Mutational analysis of a minibinder against a Chlamydiia lipoprotein domain

The target was the Type VI lipoprotein IgE-like C-terminal domain-containing protein from Chlamydiia bacterium.

Target sequence: MNRMRLGICLLLFALVTSCTAQKQEETLTIQIRTTKSTNRGTPLYMIVKEATMAEYLLDDYHEIATQSFWKESEEKHLVKKVIIPGKTNKIVIDVPKKEGSMGLYFIFSNPGECWKYMIDQPQSKRVKVLLGEDQYEAINVYDG

Starting binder sequence: LKERFGISDEDLAAIVRWILPLFGLAVDPGLRYEDFEKNYSAEDLERVYEPVDAFLRAYLAAQ

In silico complex, binder last:
């Protein structure tokens, strides 16, 4: 009876299981759906940045929109992306912290009230956004 | 500004009209591209054109 063969098989099994277990746990995925009438046909910036609830609540449209056009503010944003009406975009963001929140901001030319959204604990989340004419129409957040 | 991006004068004007208020500049909704130099100082236009150029570069990269 050979106990050494059993030990080798268990070791190999452990290696295989550990190799397959760890992906996307540290990411936030955002899928942006648009129509040709999104932002009345004009491209717009989307911003993703770290924000506490207090910071998020105080974030003012004019302030964020002005900052989105500053070159220097790019260092403050995790993502700044131009969204083109009629196209779908998928953005994957590294989120190394398990705790915290992300602010998601859509710089519409004539914004309705639905221009920003807070994603709490963004790790492993998938977010689907539908952008309308002047505001987002739907945001759905899914685990994993 | 408009020449390298394949954008019409009207499309560029729409973007600039959107951005001008963000910089505290009044905008006439009917303002055309050829009217910008008549309605704003060179200094104000320079302040606005830089971020417009950056936006258009990001737009082209997203194509």
């Amino acid at each position: 009876m050979n106990r050494m063969r059993l030990g080798i098989c268990l070791l190999l099994f452990a290696l295989v299981t550990s190799c397959t277990a760890q992906k996307q746990e540290e990411t936030l995925t955002i899928q942006i759906r648009t129509t040709k009438s999104t932002n009345r046909g004009t491209p717009l910036y989307m911003i993703v940045k770290e924000a506490t609830m207090a910071e998020y609540l105080l974030d003012d449209y004019h302030e964020i929109a002005t900052q989105s056009f500053w070159k220097e503010s790019e260092e403050k944003h995790l993502v700044k992306k131009v969204i083109i009406p009629g196209k779908t975009n998928k953005i994957v963001i590294d989120v190394p912290k398990k705790e915290g929140s992300m602010g998601l901001y859509f710089i519409f030319s004539n914004p309705g009230e639905c221009w920003k959204y807070m994603i709490d604990q963004p790790q492993s989340k998938r977010v689907k956004v539908l952008l309308g004419e002047d505001q987002y129409e739907a945001i759905n957040v899914y685990d994993g | 500004l408009k020449e390298r991006f394949g954008i019409s004068d009207e499309d560029l004007a729409a973007i600039v009209r959107w951005i001008l208020p963000l910089f505290g500049l009044a905008v006439d909704p009917g303002l055309r591209y050829e009217d910008f130099e008549k309605n704003y100082s060179a200094e104000d236009l320079e302040r606005v054109y830089e971020p417009v150029d950056a936006f258009l570069r990001a737009y082209l990269a997203a194509q």

All structures and binding effects were computed rather than measured.

1. The first step introduced Trp18→Leu/Ala54→Arg into the binder. Trp18, in helix 1, had packed against target Phe69, Ile107 and Ser109, while Ala54, in helix 3, had grazed target Tyr45. The result was a large predicted gain, and this design became the baseline. Leu18 stayed against Phe69 and Ser109, and Arg54 hydrogen-bonded to the Phe69 backbone despite the like charge of nearby target Lys80. Binder Asp11, Ala14 and Ile15 settled onto target Thr42 and Pro43. The smaller leucine may have seated helix 1 better, but either mutation could have been responsible.

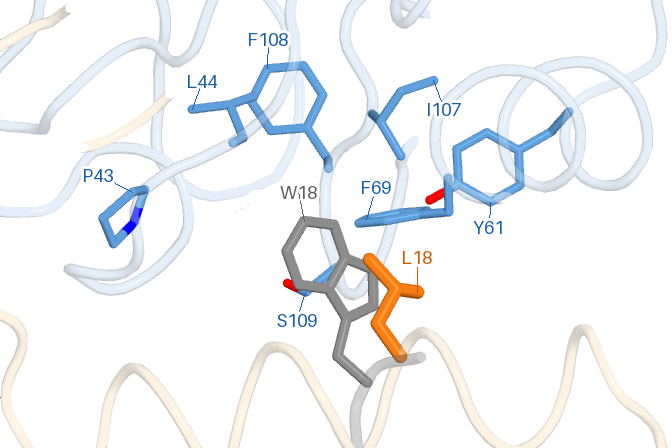
Trp18→Leu near target Phe69, Ile107 and Ser109, with the old side chain gray, the new one orange and the target blue. Here and below, any dashes link polar atoms that lie close in one sampled model; the text counts only contacts that most of the models share.

2. In Leu22→Ile/Ala58→Gly, the helix 1 leucine had rested on target His62, Ala65 and Phe69, and the helix 3 alanine on target Val82. Predicted affinity was much lower. Ile22 contacted Thr66 and Phe69 instead, and Gly58 hardly reached Val82. Branching near the backbone may have spoiled the fit at position 22, and glycine tends to destabilize helices.

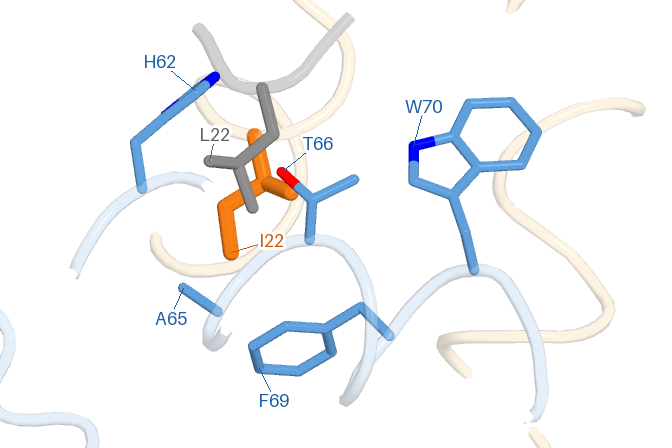
Leu22→Ile beside target His62, Ala65, Thr66 and Phe69.

3. Leu18→Val/Arg54→Gln replaced the leucine on target Phe69 and Ser109 and the arginine bonded to the Phe69 backbone. A large loss was predicted. Val18 touched only Phe69, Gln54 bonded to target Tyr45 instead, and binder Phe55 lost its backbone hydrogen bond with Tyr45. Both new side chains were shorter and may have lacked the necessary reach.

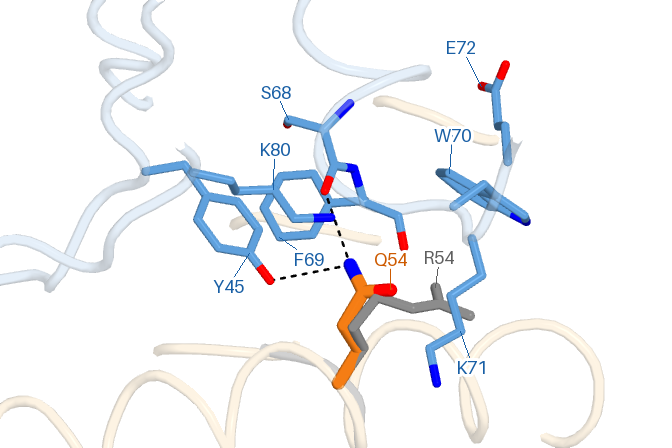
Arg54→Gln among target Tyr45, Phe69 and Lys80.

4. Tyr59→Trp/Gln63→Met altered the binder's C-terminal end, where Tyr59 had covered target Pro43, Val82 and Ile84, and Gln63 had brushed Ile84 and Lys87. The pair was predicted to be harmful. Trp59 kept the same partners, and Met63 packed on Ile84 and made a backbone hydrogen bond with Lys87. However, binder Asp11 and Ile15 came off target Pro43 and Thr42, suggesting that the added bulk displaced helix 1.

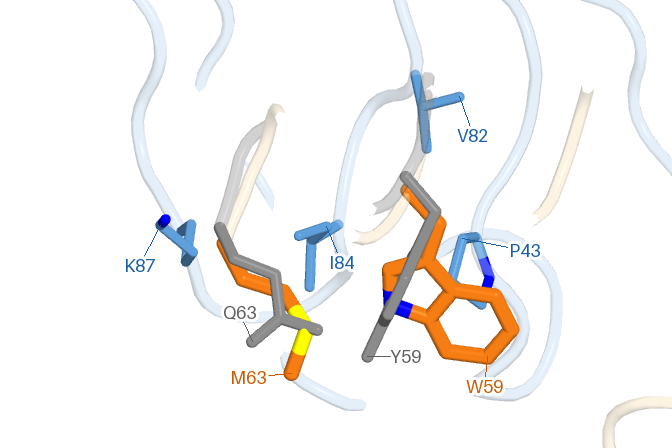
Tyr59→Trp/Gln63→Met with target Pro43, Val82, Ile84 and Lys87.

5. Leu18→Trp/Arg54→His changed the leucine packed on target Phe69 and the arginine bonded to its backbone. Predicted affinity fell sharply. The complex could not be modelled reliably, so no new contacts could be assigned. The result was consistent with step 1, whose two mutations had both been removed.

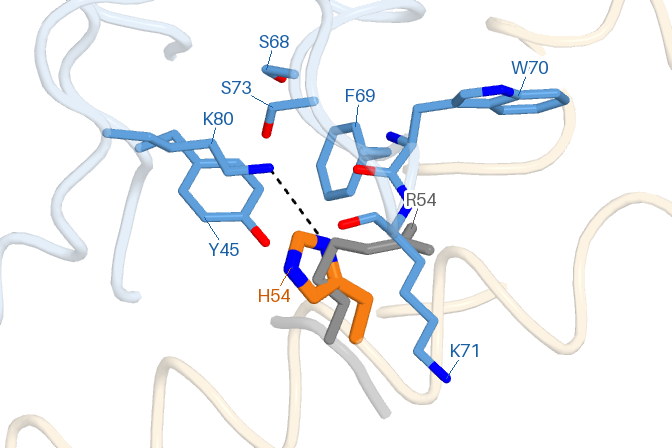
Arg54→His near target Tyr45, Phe69 and Lys80.

6. Phe23→Tyr/Arg54→His paired the same substitution of the Phe69-bonded arginine with one in helix 1, where Phe23 had lain against target Trp70. The predicted loss was large. Tyr23 only skimmed Trp70, and His54 made glancing contacts without the hydrogen bond. Histidine was probably too short to bond as arginine had, and the tyrosine hydroxyl may have suited the Trp70 surface poorly.

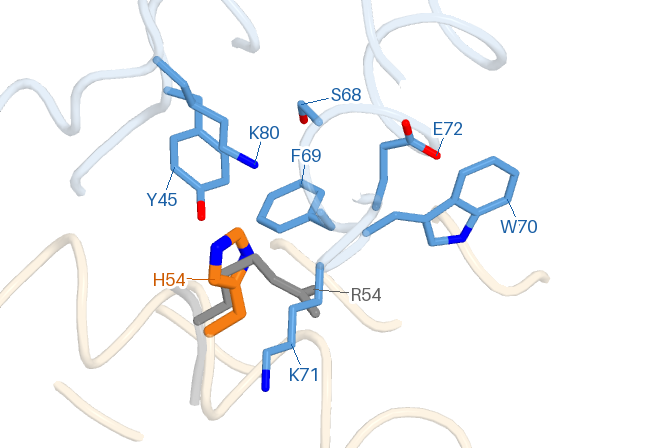
Arg54→His with target Tyr45, Ser68, Phe69, Lys71 and Lys80.

7. Phe23→Leu/Ala58→Asp replaced residues that had packed on target Trp70 and Val82, respectively. This step was predicted to be helpful and became the baseline. Leu23 remained on Trp70, which binder Arg54 now also contacted. Asp58 packed against and hydrogen-bonded to target Tyr45 and formed a salt bridge with target Lys80. A carboxylate plausibly suited this hydroxyl and positive charge, although its effect was not separated from that of Leu23.

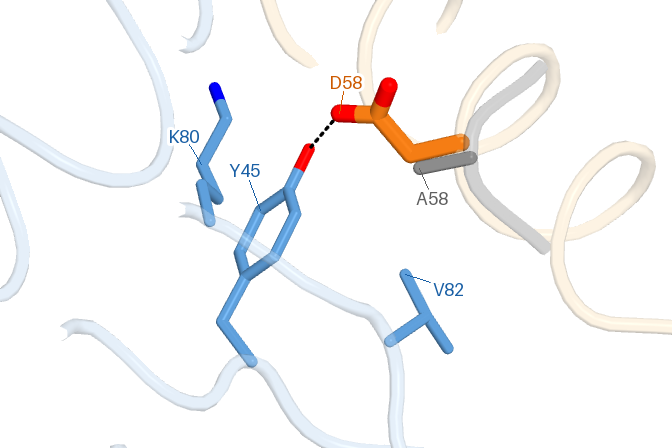
Ala58→Asp beside target Tyr45, Lys80 and Val82.

8. Before Leu18→Phe/Glu50→Thr, Leu18 lay on target Tyr61 and Phe69, and Glu50, in helix 3, was marginally in contact with target Trp70. Predicted affinity was lower. Phe18 reached further, to target Ala65, Ile107 and Ser109, while Thr50 had no stable partner. Binder Asp11 lost target Thr42 and Ile15 lost Phe69, so the ring may have gained its contacts by levering helix 1 away.

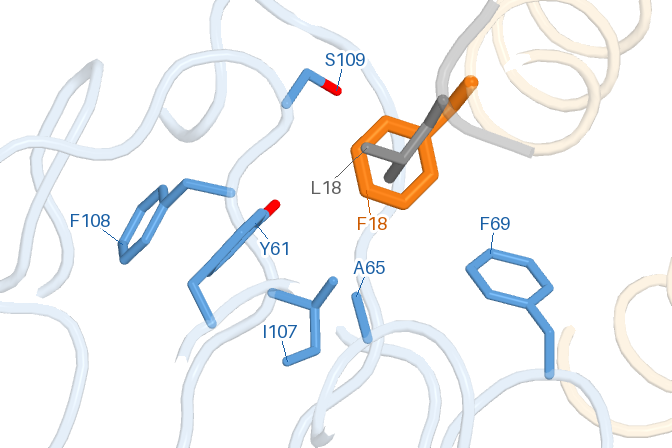
Leu18→Phe among target Tyr61, Ala65, Phe69, Ile107 and Ser109.

9. Asp11→Met/Ile19→Val involved two helix 1 residues. Asp11 had hydrogen-bonded to target Thr42 and touched Pro43, and Ile19 had packed on target Phe69 and Trp70. The pair was predicted to be harmless but offered no gain, and the baseline was kept. Met11 retained only Pro43, Val19 kept both aromatic partners, and the salt bridge from binder Asp58 disappeared. Neither that bridge nor the Thr42 bond appeared essential.

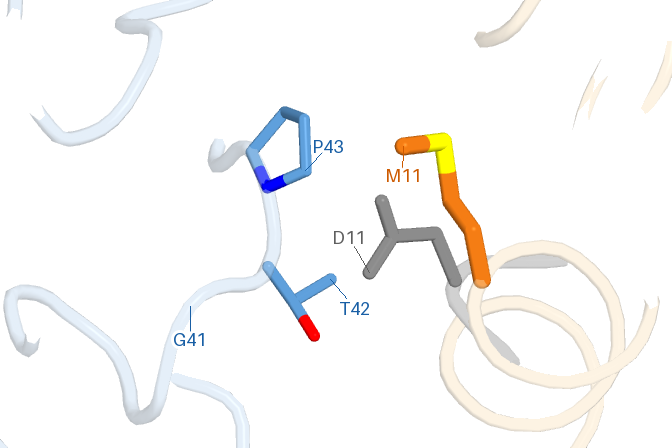
Asp11→Met at target Gly41, Thr42 and Pro43.

10. Asp11→Gln/Phe55→Leu exchanged the aspartate bonded to target Thr42 and the helix 3 ring set among target Pro43, Tyr45, Phe69 and Val82. A predicted loss followed. Gln11 bonded to the target Gly41 backbone, while Leu55 lost Pro43 and the backbone hydrogen bond with Tyr45. Because position 11 had tolerated methionine, underfilling of the Phe55 site was the likelier cause.

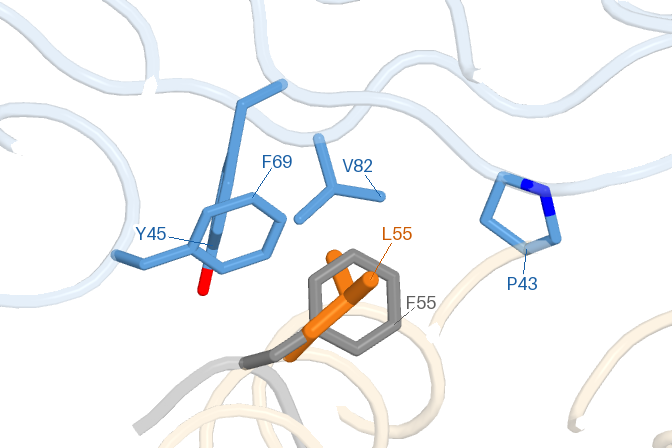
Phe55→Leu among target Pro43, Tyr45, Phe69 and Val82.

11. Leu22→Gln/Phe55→Met replaced the leucine on target His62, Ala65, Phe69 and Trp70, along with the ring between target Pro43 and Phe69. This was predicted to be very harmful, and no dependable binding arrangement emerged. A polar amide on a largely nonpolar patch and a flexible chain in place of a ring could both have contributed.

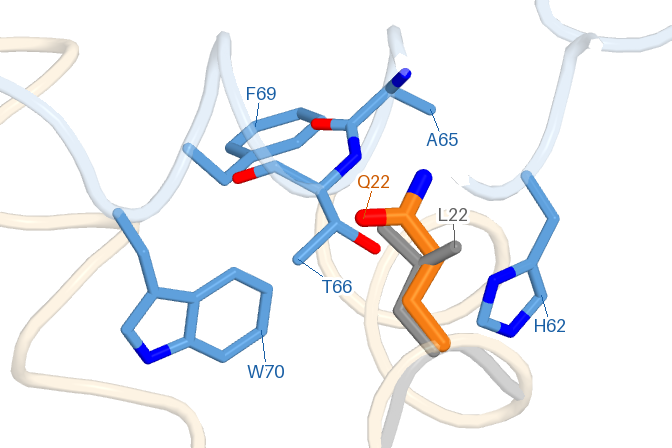
Leu22→Gln near target His62, Ala65, Phe69 and Trp70, with the variant superimposed on the baseline pose.

12. Leu22→Gln/Ala62→Leu again changed the leucine on target Phe69 and Trp70, together with a helix 3 alanine that had sat against target Val82 and Ile84. Predicted affinity was far lower, and the binder's placement was uncertain. Gln22, shared with step 11, was the likelier cause, though crowding by Leu62 could not be excluded.

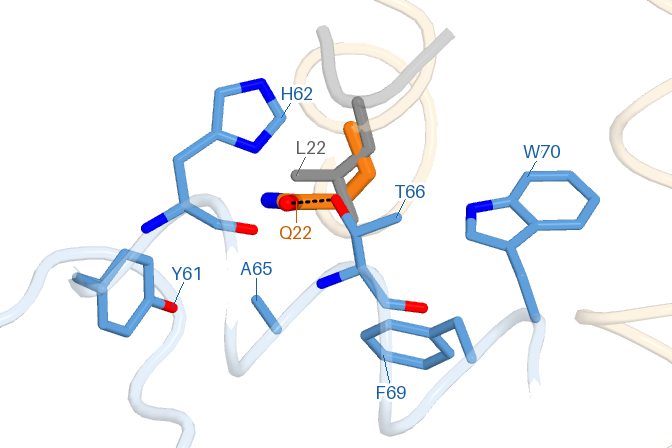
Leu22→Gln with target His62, Ala65, Phe69 and Trp70.

13. In Ile19→Pro/Asp28→Asn, the isoleucine had contacted target Phe69 and Trp70, whereas the aspartate lay in a loop with no lasting target contact. A large predicted loss resulted, with no reliable model of the complex. Proline lacks a backbone NH and probably distorted helix 1 where it met these rings.

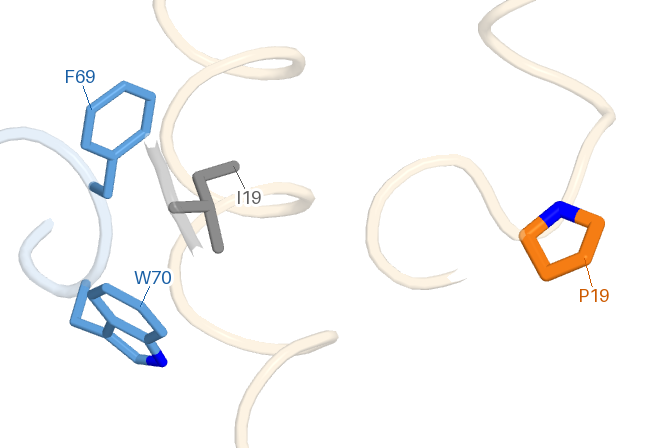
Ile19→Pro near target Phe69 and Trp70, with the variant superimposed on the baseline pose.

14. Pro21→Lys changed a helix 1 residue that had only grazed target His62. Predicted affinity was higher, and the variant became the baseline. Lys21 lightly touched target His62, Ser109 and Asn110, and neighboring binder Leu22 gained a backbone hydrogen bond with His62. With so little side-chain contact, the benefit may have come from a more regular helix once proline was removed.

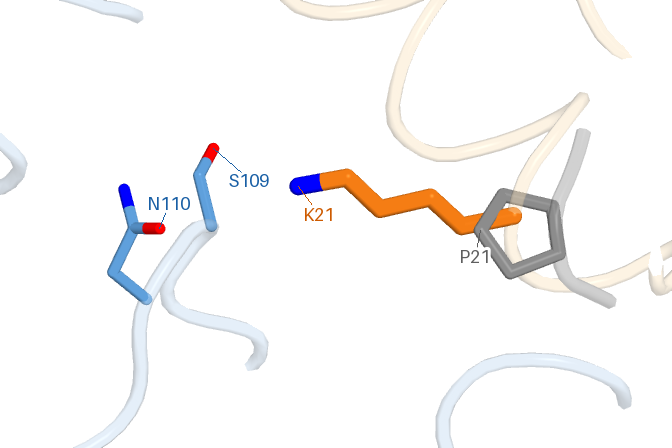
Pro21→Lys near target Ser109 and Asn110.

15. Arg47→Leu replaced a helix 3 residue in faint contact with target Trp70. Predicted affinity was essentially unchanged, and the baseline stood. Leu47 was equally remote from Trp70, suggesting that the position was too peripheral for this change to matter.

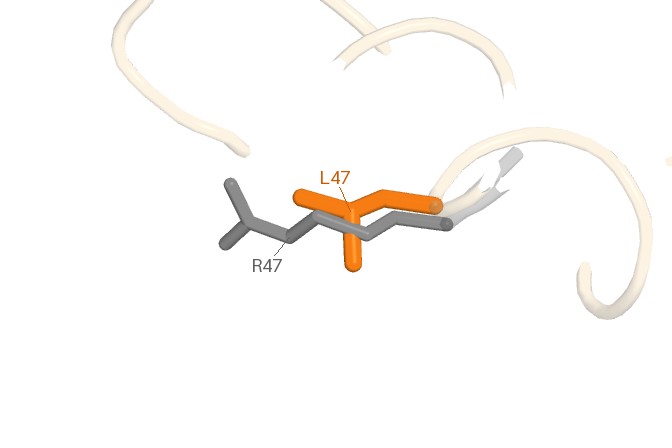
Arg47→Leu, with no target residue close enough to be drawn.

16. Asp11→Ser/Arg54→Glu replaced the aspartate bonded to target Thr42 and the arginine that had engaged the Phe69 backbone and Trp70 near target Lys80. The predicted effect was neutral, and the mutations were not kept. Ser11 bonded to the target Gly41 backbone. Glu54 packed on target Lys71 and formed a salt bridge with Lys80, while binder Asp58 lost its own. Favorable charge may have offset the lost arginine contacts, a compensation unavailable to glutamine or histidine.

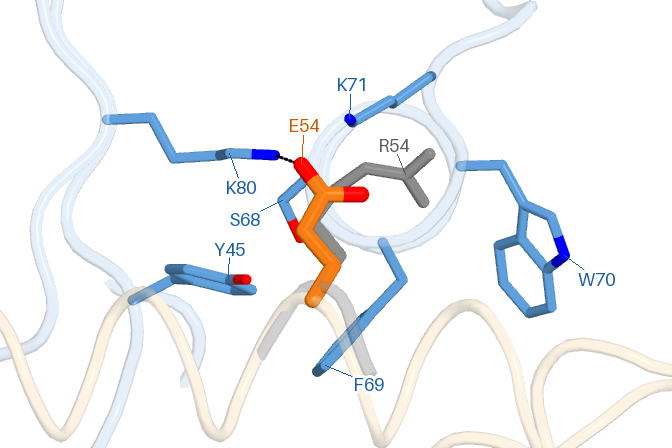
Arg54→Glu beside target Phe69, Trp70, Lys71 and Lys80.

17. Ile19→Phe/Phe55→Glu altered the isoleucine on target Phe69 and Trp70 and the ring enclosed by target Pro43, Tyr45, Phe69 and Val82. Predicted affinity dropped steeply, and the binder could not be placed with confidence. Burying a charge in the nonpolar Phe55 site was probably costly, and Phe19 may have added crowding.

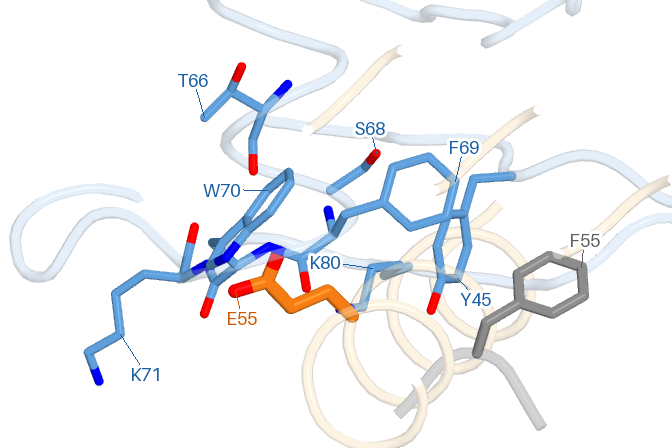
Phe55→Glu near target Tyr45, Phe69 and Lys80, with the variant superimposed on the baseline pose.

18. Leu18→Trp/Pro51→Ala changed the leucine on target Phe69 and a helix 3 proline resting on target Phe69 and Trp70. The outcome was a large predicted loss. Ala51 kept both partners, and Trp18 bonded to target Tyr61 and spread onto Ile107, Phe108 and Ser109. As in step 8, binder Asp11 lost target Thr42 and Ile15 lost Phe69. This again suggested that a ring at position 18 displaced helix 1, although Ala51 may have contributed.

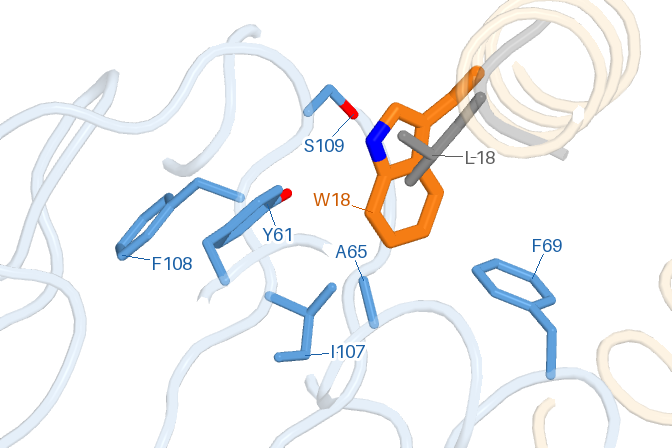
Leu18→Trp among target Tyr61, Phe69, Ile107, Phe108 and Ser109.

The best design was that of step 14, carrying Trp18→Leu/Pro21→Lys/Phe23→Leu/Ala54→Arg/Ala58→Asp. Its predicted affinity was much higher than that of the starting binder, and its interface was modelled with confidence.

Final binder sequence: LKERFGISDEDLAAIVRLILKLLGLAVDPGLRYEDFEKNYSAEDLERVYEPVDRFLRDYLAAQ

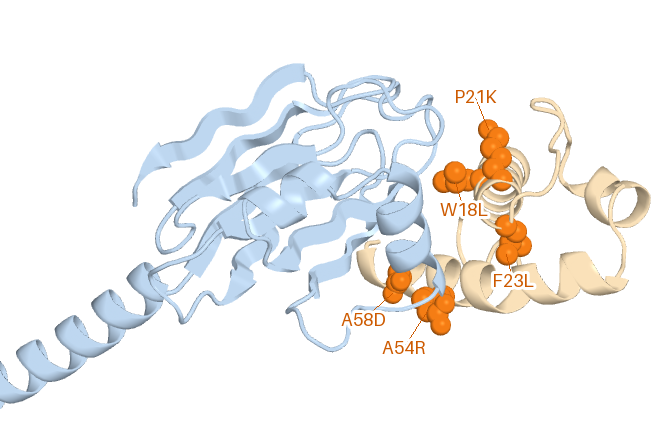
The final complex, with the target pale blue, the binder pale orange and side chains that differ from the start as orange spheres.

Overall, the predictions favored a binder that surrounded target Phe69 and Trp70 with medium-sized nonpolar side chains: leucine at 18, 22 and 23, isoleucine at 15, isoleucine or valine at 19, and proline at 51. On the adjoining surface of target Pro43, Tyr45, Val82 and Ile84, they favored binder Phe55, Tyr59 and a small Ala62. At the polar rim, they favored Asp58 facing target Tyr45 and Lys80, and either arginine at 54 to reach the Phe69 backbone or glutamate to pair with Lys80. Binder positions 11 and 47 were permissive. The predictions disfavored rings at 18, polar residues at 22, replacement of Phe55, added bulk at the C-terminal end and proline within helix 1, although only the Pro21 effect among these was tested on its own.